# Nanobody substitutions against a Niabella helix-turn-helix protein

The target is a helix-turn-helix domain-containing protein from Niabella.

Target sequence: MKYFRTQLHLSQRELAAFLGISQSLLSMYEKDLRELPAGASLKLSQLQLQLQQFQRQKPAPDPKRSLHTQKSMLKLEKLLNRQILKAENDAERLGDVLDKMKEQQKQLELKLAFIKRLMEKDGPWPEDMSWMRNTALDARADLDGCDTAQQQPVIYKLLLLKAKLEVARQMQEIVKNNYRENRRRRVCED

Starting nanobody binder, numbered sequentially like the target: QVQLQESGGGTVQPGGSLKLSCSAAPESFILLDPVGWFRQAPGQEREFVAGIKLVRRETYYADSVKGRFTISRDNAMNAVYLQMNSVKAEDTAVYYCAASHSSKDVRREGGYSYWGQGTQVTVSS

Computed backbone of the complex, before any changes:
């Protein structure tokens, strides 16, 4: 027999107690090694019939479990709202960081290109070459702090936050739909 | 760098509708937030039309276009749209798409780092 009791989440011990038999005998019966006593066999058949009839009636959910489920859904919704707000704030902050890095990079690249042009042969200030060389070196060093390589970790974190927001908002819709369905069922039970 | 391109401009009758598109390359709108639409009529200063903060899912409109225009994006983050309904003669302008990686005031052009070349919209009988 495919186990009727597993459909109801009944242990062998629970079912055996109801049938008035040992757990060992029920275990052997489920393995097709023994037959049940006539009284236990009849009681099992009656229980199976009662479940079948009950399932055909499409029984309403337990109202106390429905309310508990509803409260748990509200807790998850509050958690999601807090996580979404934090992720939105973090994404804006990282967007600001990325924007500043890109602007600084643009300014330093222009500075470096301009200084290099001034240093070319026939430049207007040959006696200022030490200043130009040092200024170009400083610009290259400053670029190490804001260039494409330094931007990549920030971009990665920003993409992760955007993916997190997408998932959290999808879960919000799932929770809202389940909450509406659970409330409709409760109203019908009155 | 990031290049924005507008499309969908043209001539439309008063009361009609038009849909503008903006695309970004090489960066898609995944990294660009906010995105805005501005317009400039001849002899006028460029003015804000509509904006969207993609992360916060917030939309912004100039008072002159509220209820008539809608800013949106596609699901693949490849384009941002400006749906123009119930257009008026005063809507005639060159329309510009703008974007940046951050802006605290989506309504001001100074908060945008990247600009398209513009698309002409003409409302005439």

Every structure and binding outcome described here is a computational prediction, not a measurement.

## Serine 103 to glycine, serine 113 to glycine

Are these two CDR3 substitutions worth making in the binder?

Not for binding, which is predicted to stay about the same. Gly103 grazes target Glu92, while position 113 gives up a faint touch on target Asp99. Binder Ser102 loses its hydrogen bond to target Asp96, perhaps offset by gains such as a salt bridge from binder Glu27 to target Lys102. The starting design remains the template, the best so far on which the next is built.

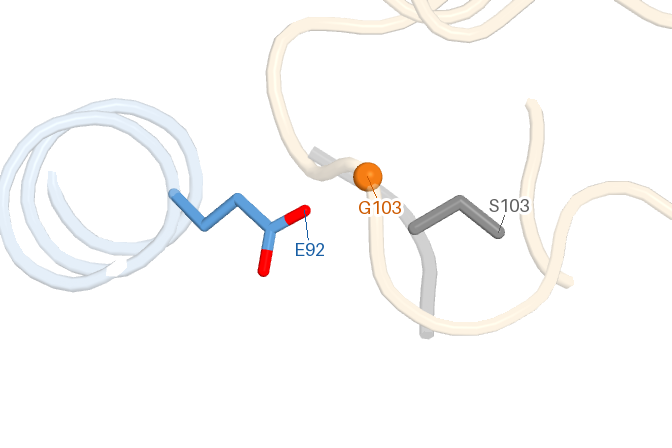
Serine 103 to glycine near target Glu92, with the old binder laid onto the new pose; in close-ups the old side chain is gray, the new one orange and target residues blue. Here and below, any dashes link polar atoms that lie close in one sampled model; the description keeps to bonds found in a majority of the models.

## Aspartate 33 to asparagine, arginine 107 to glycine

Is complex formation favoured or disfavoured by this pair?

Favoured, the prediction says, and both substitutions enter the template. Neither old residue has a steady target contact. Asn33 in CDR1 now brushes target Glu92, Gly107 in CDR3 stays clear, and binder Val55 stops packing on target Lys162. These contacts do not explain the gain.

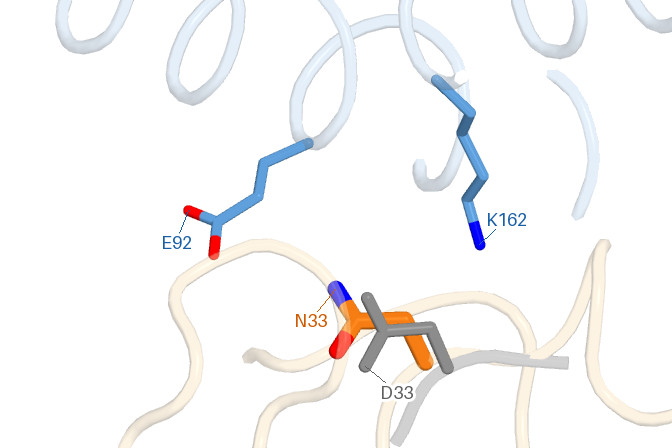
Aspartate 33 to asparagine, with target Glu92 and Lys162.

## Threonine 59 to isoleucine, histidine 101 to phenylalanine

How do these substitutions alter the interaction with the target?

They leave its predicted strength essentially unaltered, so the template stays. Position 59 in CDR2 has no steady contact either way. In CDR3, Phe101 rests on target Leu98, Asp99 and Lys102 as histidine does, and also reaches Gly95, so either ring seems to fit. Binder Asn33 gains a hydrogen bond to target Glu92.

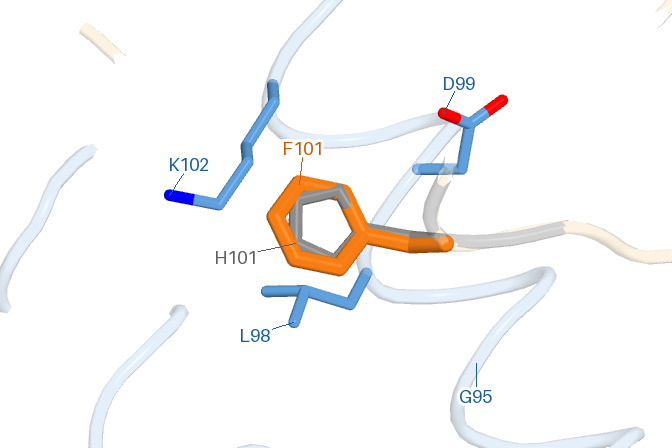
Histidine 101 to phenylalanine, with target Gly95, Leu98, Asp99 and Lys102.

## Arginine 56 to alanine, histidine 101 to phenylalanine

Does the Ala56/Phe101 design outperform the template?

No, it is predicted to underperform badly and is dropped. Arg56 in CDR2 forms salt bridges with target Glu88 and Glu92 and a hydrogen bond with Asn89. Alanine, short and uncharged, merely skims target Glu88 and Arg169. Phe101 keeps its packing and is tolerated in the previous design, so losing arginine is the likely cause.

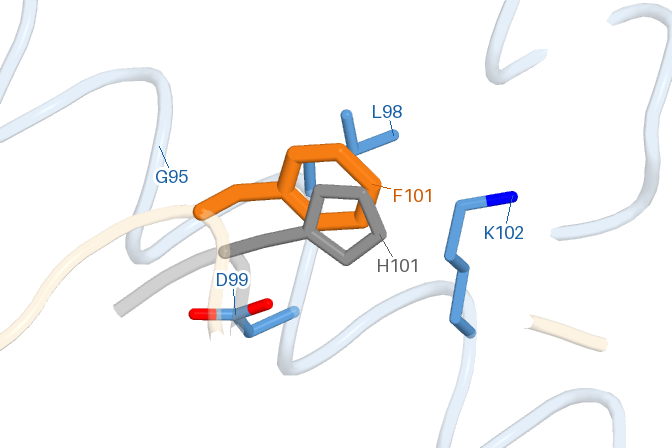
Histidine 101 to phenylalanine beside target Gly95, Leu98, Asp99 and Lys102.

## Leucine 32 to arginine, serine 100 to asparagine

Before this pair goes on the order sheet, does it hurt binding?

Yes, predicted binding suffers greatly, and the template stands. Binder Leu32 lightly touches target Lys162, as Ser100 does target Asp99. The new design cannot be placed reliably on the target. Arginine might repel the lysine, or asparagine might crowd CDR3, but neither is tested alone.

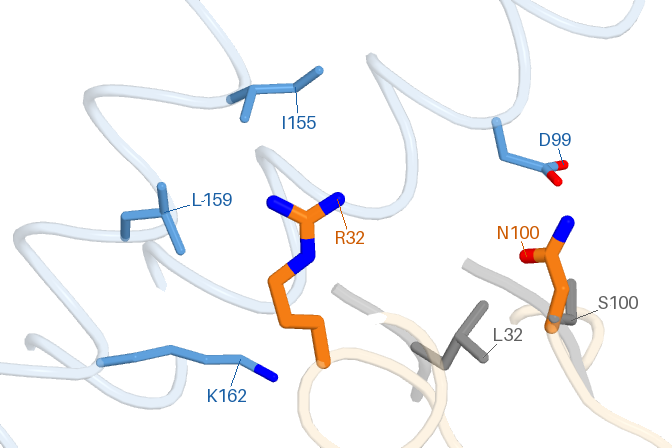
Leucine 32 to arginine and serine 100 to asparagine, laid onto the earlier pose, with target Asp99, Ile155, Leu159 and Lys162.

## Arginine 56 to glycine, tyrosine 114 to glycine

What impact do these two glycines have on binding strength?

Predicted strength falls sharply, so neither is kept. No trustworthy pose emerges. Binder Tyr114 only grazes target Lys102, whereas Arg56 pairs with target Glu88 and Glu92, making the missing positive side chain the stronger suspect.

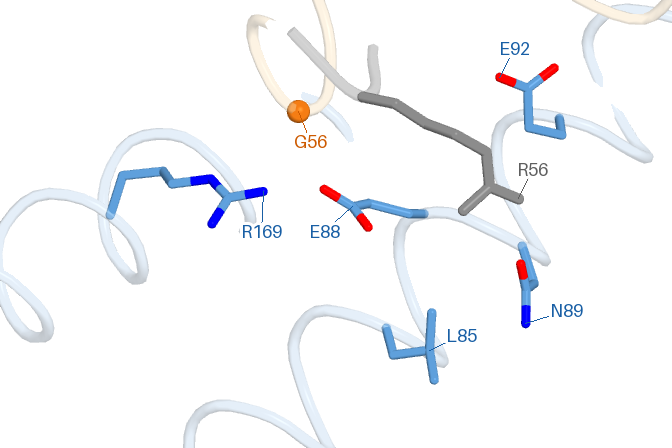
Arginine 56 to glycine, with target Leu85, Glu88, Asn89, Glu92 and Arg169.

## Arginine 56 to glycine, histidine 101 to phenylalanine

Is Gly56 worth trying with Phe101?

Probably not; binding is predicted to fall steeply, and the template is unchanged. Again the binder's placement is uncertain. Phe101 is tolerated when Arg56 is present, which points to the loss of arginine's salt bridges to the target glutamates.

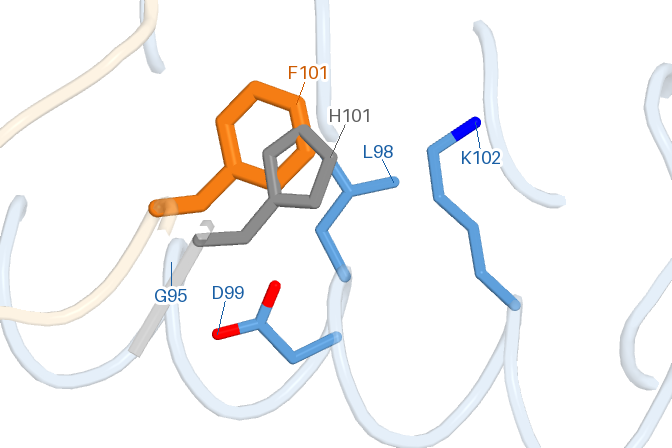
Histidine 101 to phenylalanine, shown with target Gly95, Leu98, Asp99 and Lys102.

## Leucine 31 to serine, tyrosine 114 to tryptophan

Do Ser31 and Trp114 favour or disfavour the complex?

They are predicted to disfavour it and are left out. Leu31 in CDR1 nestles against target Ile155 and Leu159, while small, polar serine only brushes that area. Trp114, like tyrosine, skims target Lys102. Lost hydrophobic packing probably outweighs the new bonds from the binder's backbone to target Lys162 and from binder Arg73 to target Glu166.

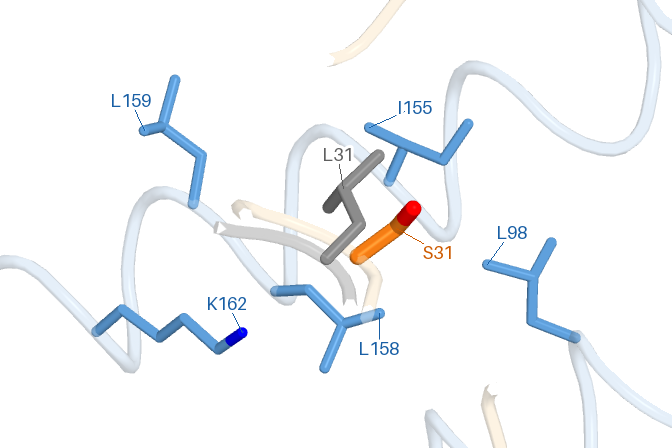
Leucine 31 to serine, with target Leu98, Ile155, Leu158, Leu159 and Lys162.

## Serine 103 to glycine, glycine 107 to arginine

How does this CDR3 pair change the interaction?

The predicted interaction is diminished, and the template holds. Position 103 loses light touches on target Glu92 and Asp96, and the restored Arg107 makes no steady contact. Since Gly103 appears harmless in the first design, Arg107 may be responsible, perhaps through loop shape.

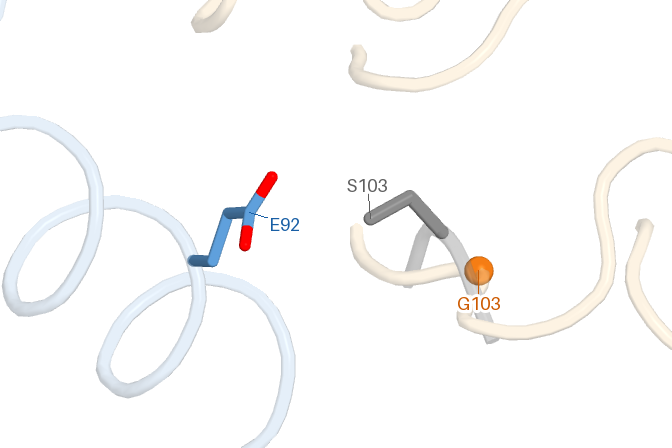
Serine 103 to glycine, with target Glu92.

## Leucine 31 to valine, valine 55 to tyrosine

Does the Val31/Tyr55 design bind better than the template?

No, it is predicted to do far worse and is set aside. Binder Leu31 lies on target Ile155 and Leu159; Val55 lies on target Glu88 and Ala91, its backbone bonding to Arg169. The new design has no dependable pose. Valine may be too short at 31, or tyrosine too bulky at 55.

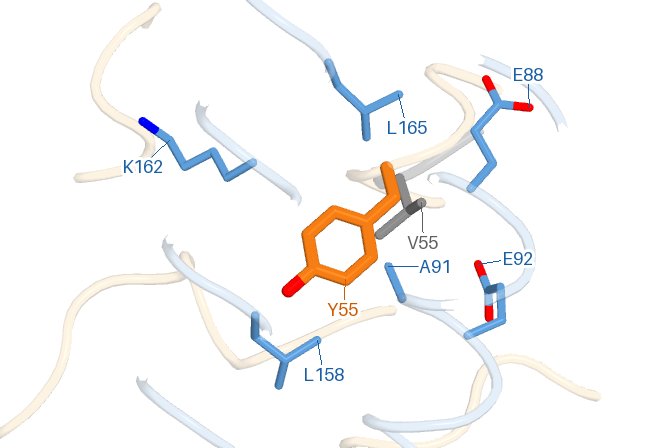
Valine 55 to tyrosine, with target Glu88, Ala91, Glu92, Leu158, Lys162 and Leu165.

## Arginine 57 to serine, serine 103 to proline

Would ordering Ser57 with Pro103 cost any binding?

Yes, a great deal by prediction, so the template stays. Binder Arg57 packs against target Arg169 despite their like charges, and Ser103 sits lightly by target Glu92 and Asp96. With no convincing new pose, lost arginine packing and a proline-constrained CDR3 are both possible explanations.

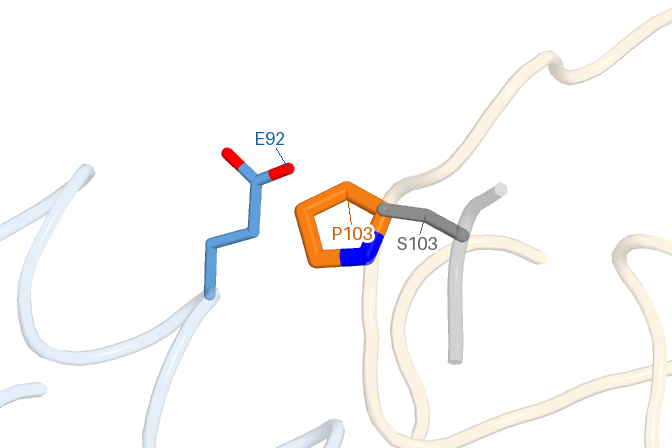
Serine 103 to proline, with target Glu92.

## Arginine 57 to aspartate, histidine 101 to aspartate

What do these two aspartates do to binding strength?

Predicted strength drops heavily, and both are discarded. The pose is unresolved. Asp57 might be expected to complement target Arg169, but it gives up the long side chain that packs there. Asp101 replaces a ring with a negative charge near target Asp99. Either could be costly.

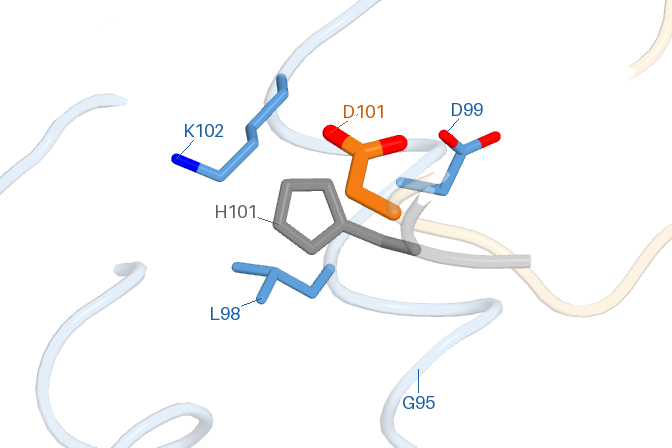
Histidine 101 to aspartate, laid onto the earlier pose, with target Gly95, Leu98, Asp99 and Lys102.

## Proline 34 to glycine, histidine 101 to phenylalanine

Is Gly34 with Phe101 worth making?

Probably, yes. A gain in binding is predicted, and this design becomes the template. Phe101 keeps histidine's packing on target Leu98, Asp99 and Lys102. Position 34 has no steady contact before or after, but neighbouring Asn33 now hydrogen-bonds to target Lys162 and the Ala91 backbone, and the binder's Leu32 backbone also bonds to Lys162. Glycine may let CDR1 settle closer, though its effect is not isolated.

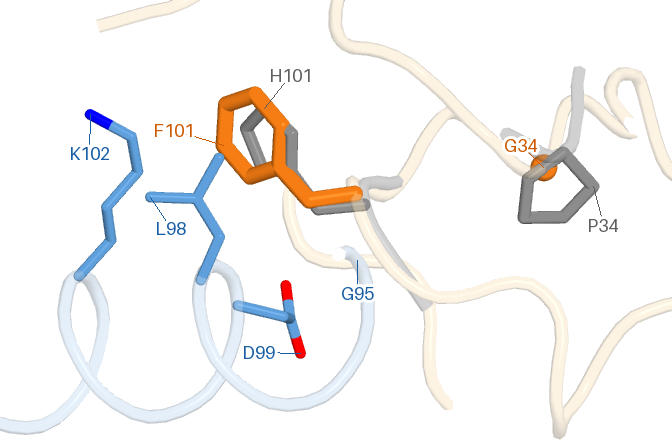
Histidine 101 to phenylalanine and proline 34 to glycine, with target Gly95, Leu98, Asp99 and Lys102.

## Asparagine 33 to threonine, serine 102 to arginine

Is the complex more or less favoured with Thr33 and Arg102?

Much less, according to the prediction, so neither carries forward. Thr33 lacks asparagine's hydrogen bonds and just grazes target Lys162. Arg102 still leans on target Asp96 and Asp99 but loses serine's hydrogen bond to Asp96 without forming a salt bridge. Binder Lys104 does pair with target Asp96, apparently too little to compensate.

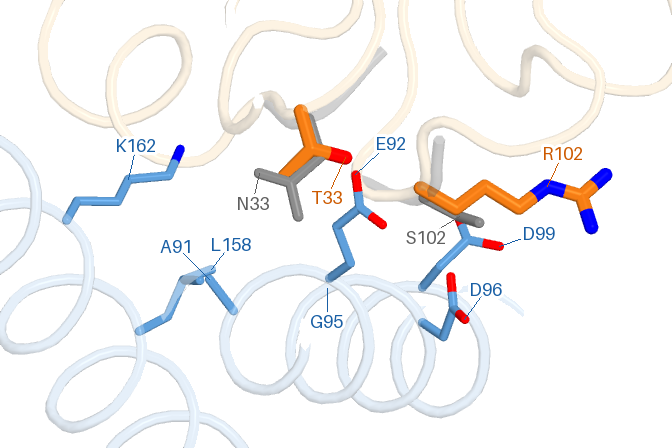
Serine 102 to arginine and asparagine 33 to threonine, with target Ala91, Glu92, Gly95, Asp96, Asp99, Leu158 and Lys162.

## Asparagine 33 to lysine, serine 103 to arginine

How do two added positive charges alter the interaction?

It is greatly diminished in the prediction, and the template is retained. Trading away the old hydrogen bonds, Lys33 forms a salt bridge with target Asp99, and Arg103 with target Glu92 and Asp96. However, the pose shifts and binder Leu31 leaves target Ile155 and Leu159. The charge pairs seem to come at the expense of hydrophobic fit.

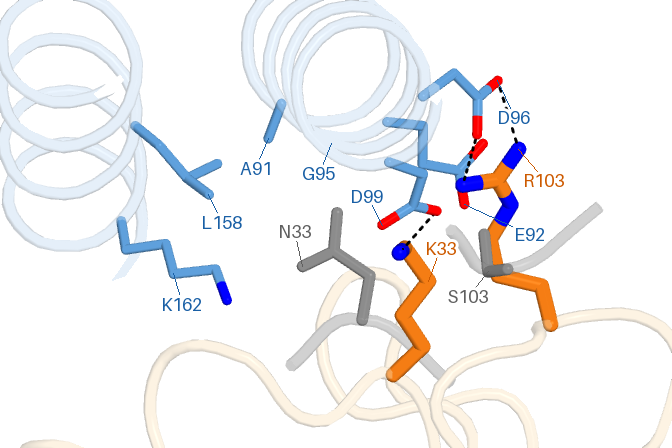
Asparagine 33 to lysine and serine 103 to arginine, with target Ala91, Glu92, Gly95, Asp96, Asp99, Leu158 and Lys162.

## Asparagine 33 to aspartate, serine 103 to glycine

Does the Asp33/Gly103 design outperform the template?

No, they are predicted to perform alike, so the template remains. Asp33 loses asparagine's hydrogen bonds and sits near the like-charged target Glu92, to which Gly103 also loses serine's bond. New hydrogen bonds from binder Phe101 to target Asp99 and binder Ser102 to target Glu92 may compensate. The lost bonds therefore look dispensable.

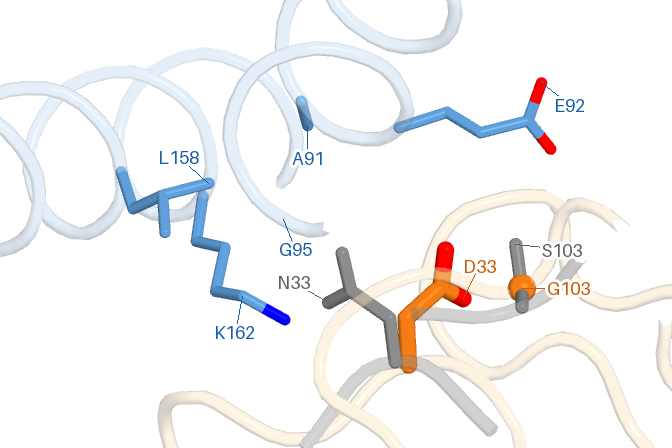
Asparagine 33 to aspartate and serine 103 to glycine, with target Ala91, Glu92, Gly95, Leu158 and Lys162.

## Serine 103 to methionine, serine 113 to asparagine

Before Met103 and Asn113 are ordered, do they harm binding?

Yes, predicted binding suffers, and they are not adopted. The serines hydrogen-bond to target Glu92 and Asp99 respectively; Met103 has no steady contact, and Asn113 only brushes Asp99. Binder Asn33 loses its bonds too. As glycine is tolerated at 103, larger side chains or the accumulated losses may matter more than any one bond.

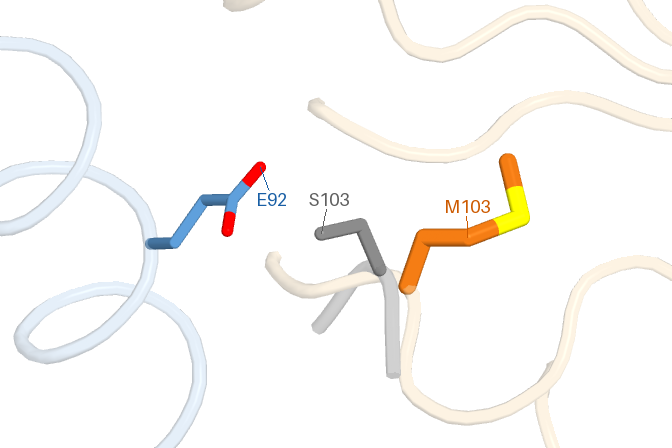
Serine 103 to methionine, with target Glu92.

## Serine 100 to alanine, phenylalanine 101 to asparagine

What is the impact of these neighbouring substitutions on binding strength?

A large decrease is predicted, leaving the template in place. Ala100 lacks the hydroxyl that bonds to target Asp99. Asn101 only skims that residue, giving up the ring's packing on target Leu98, Asp99 and Lys102, and binder Asn33 loses its hydrogen bonds. The ring probably matters, but the two substitutions cannot be separated.

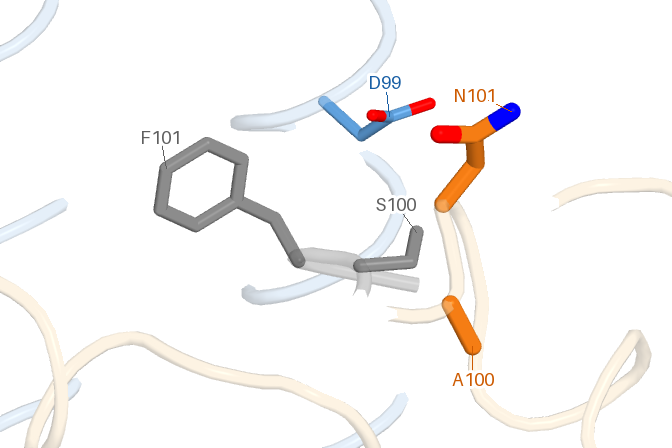
Phenylalanine 101 to asparagine and serine 100 to alanine near target Asp99, with the old binder laid onto the new pose.

## The resulting design and what the target wants

The best design carries aspartate 33 to asparagine, proline 34 to glycine, histidine 101 to phenylalanine and arginine 107 to glycine. It is predicted to bind far better than the start, with moderate confidence in its interface.

Final binder sequence: QVQLQESGGGTVQPGGSLKLSCSAAPESFILLNGVGWFRQAPGQEREFVAGIKLVRRETYYADSVKGRFTISRDNAMNAVYLQMNSVKAEDTAVYYCAASFSSKDVGREGGYSYWGQGTQVTVSS

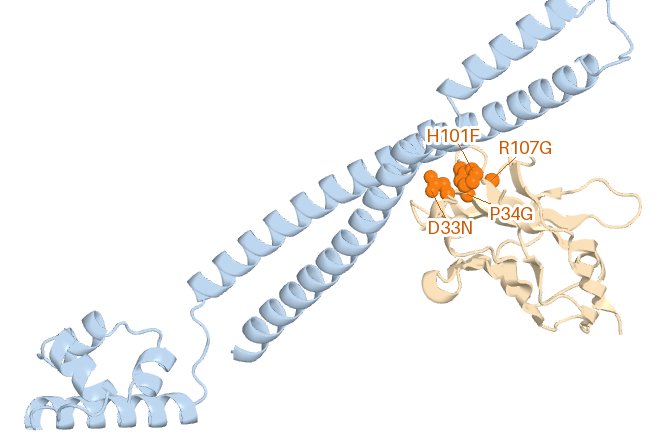
The whole final complex, with the target pale blue, the binder pale orange and side chains that differ from the start as orange spheres.

What do the predictions favour against this helical surface?

Most clearly, they favour binder Arg56 facing target Glu88, Asn89 and Glu92. They also favour hydrophobic Ile30 and Leu31 on the target's Ile155/Leu159 patch, and a ring at binder position 101 over target Leu98, Asp99 and Lys102. Binder Val55 and Arg57 seem worth keeping, as do the small serines at 100, 102, 103 and 113 that bond to the target's acidic residues, though glycine can serve at 103. Binder Gly34 and Gly107 accompany the gains without steady contacts, and Asn33 suits target Lys162, with aspartate tolerated.

The predictions discourage trimming binder Arg56 or Leu31, putting small polar residues at 101 and enlarging the CDR3 serines. Extra positive charge is no shortcut either: new salt bridges appear to be a poor trade when the hydrophobic packing is displaced.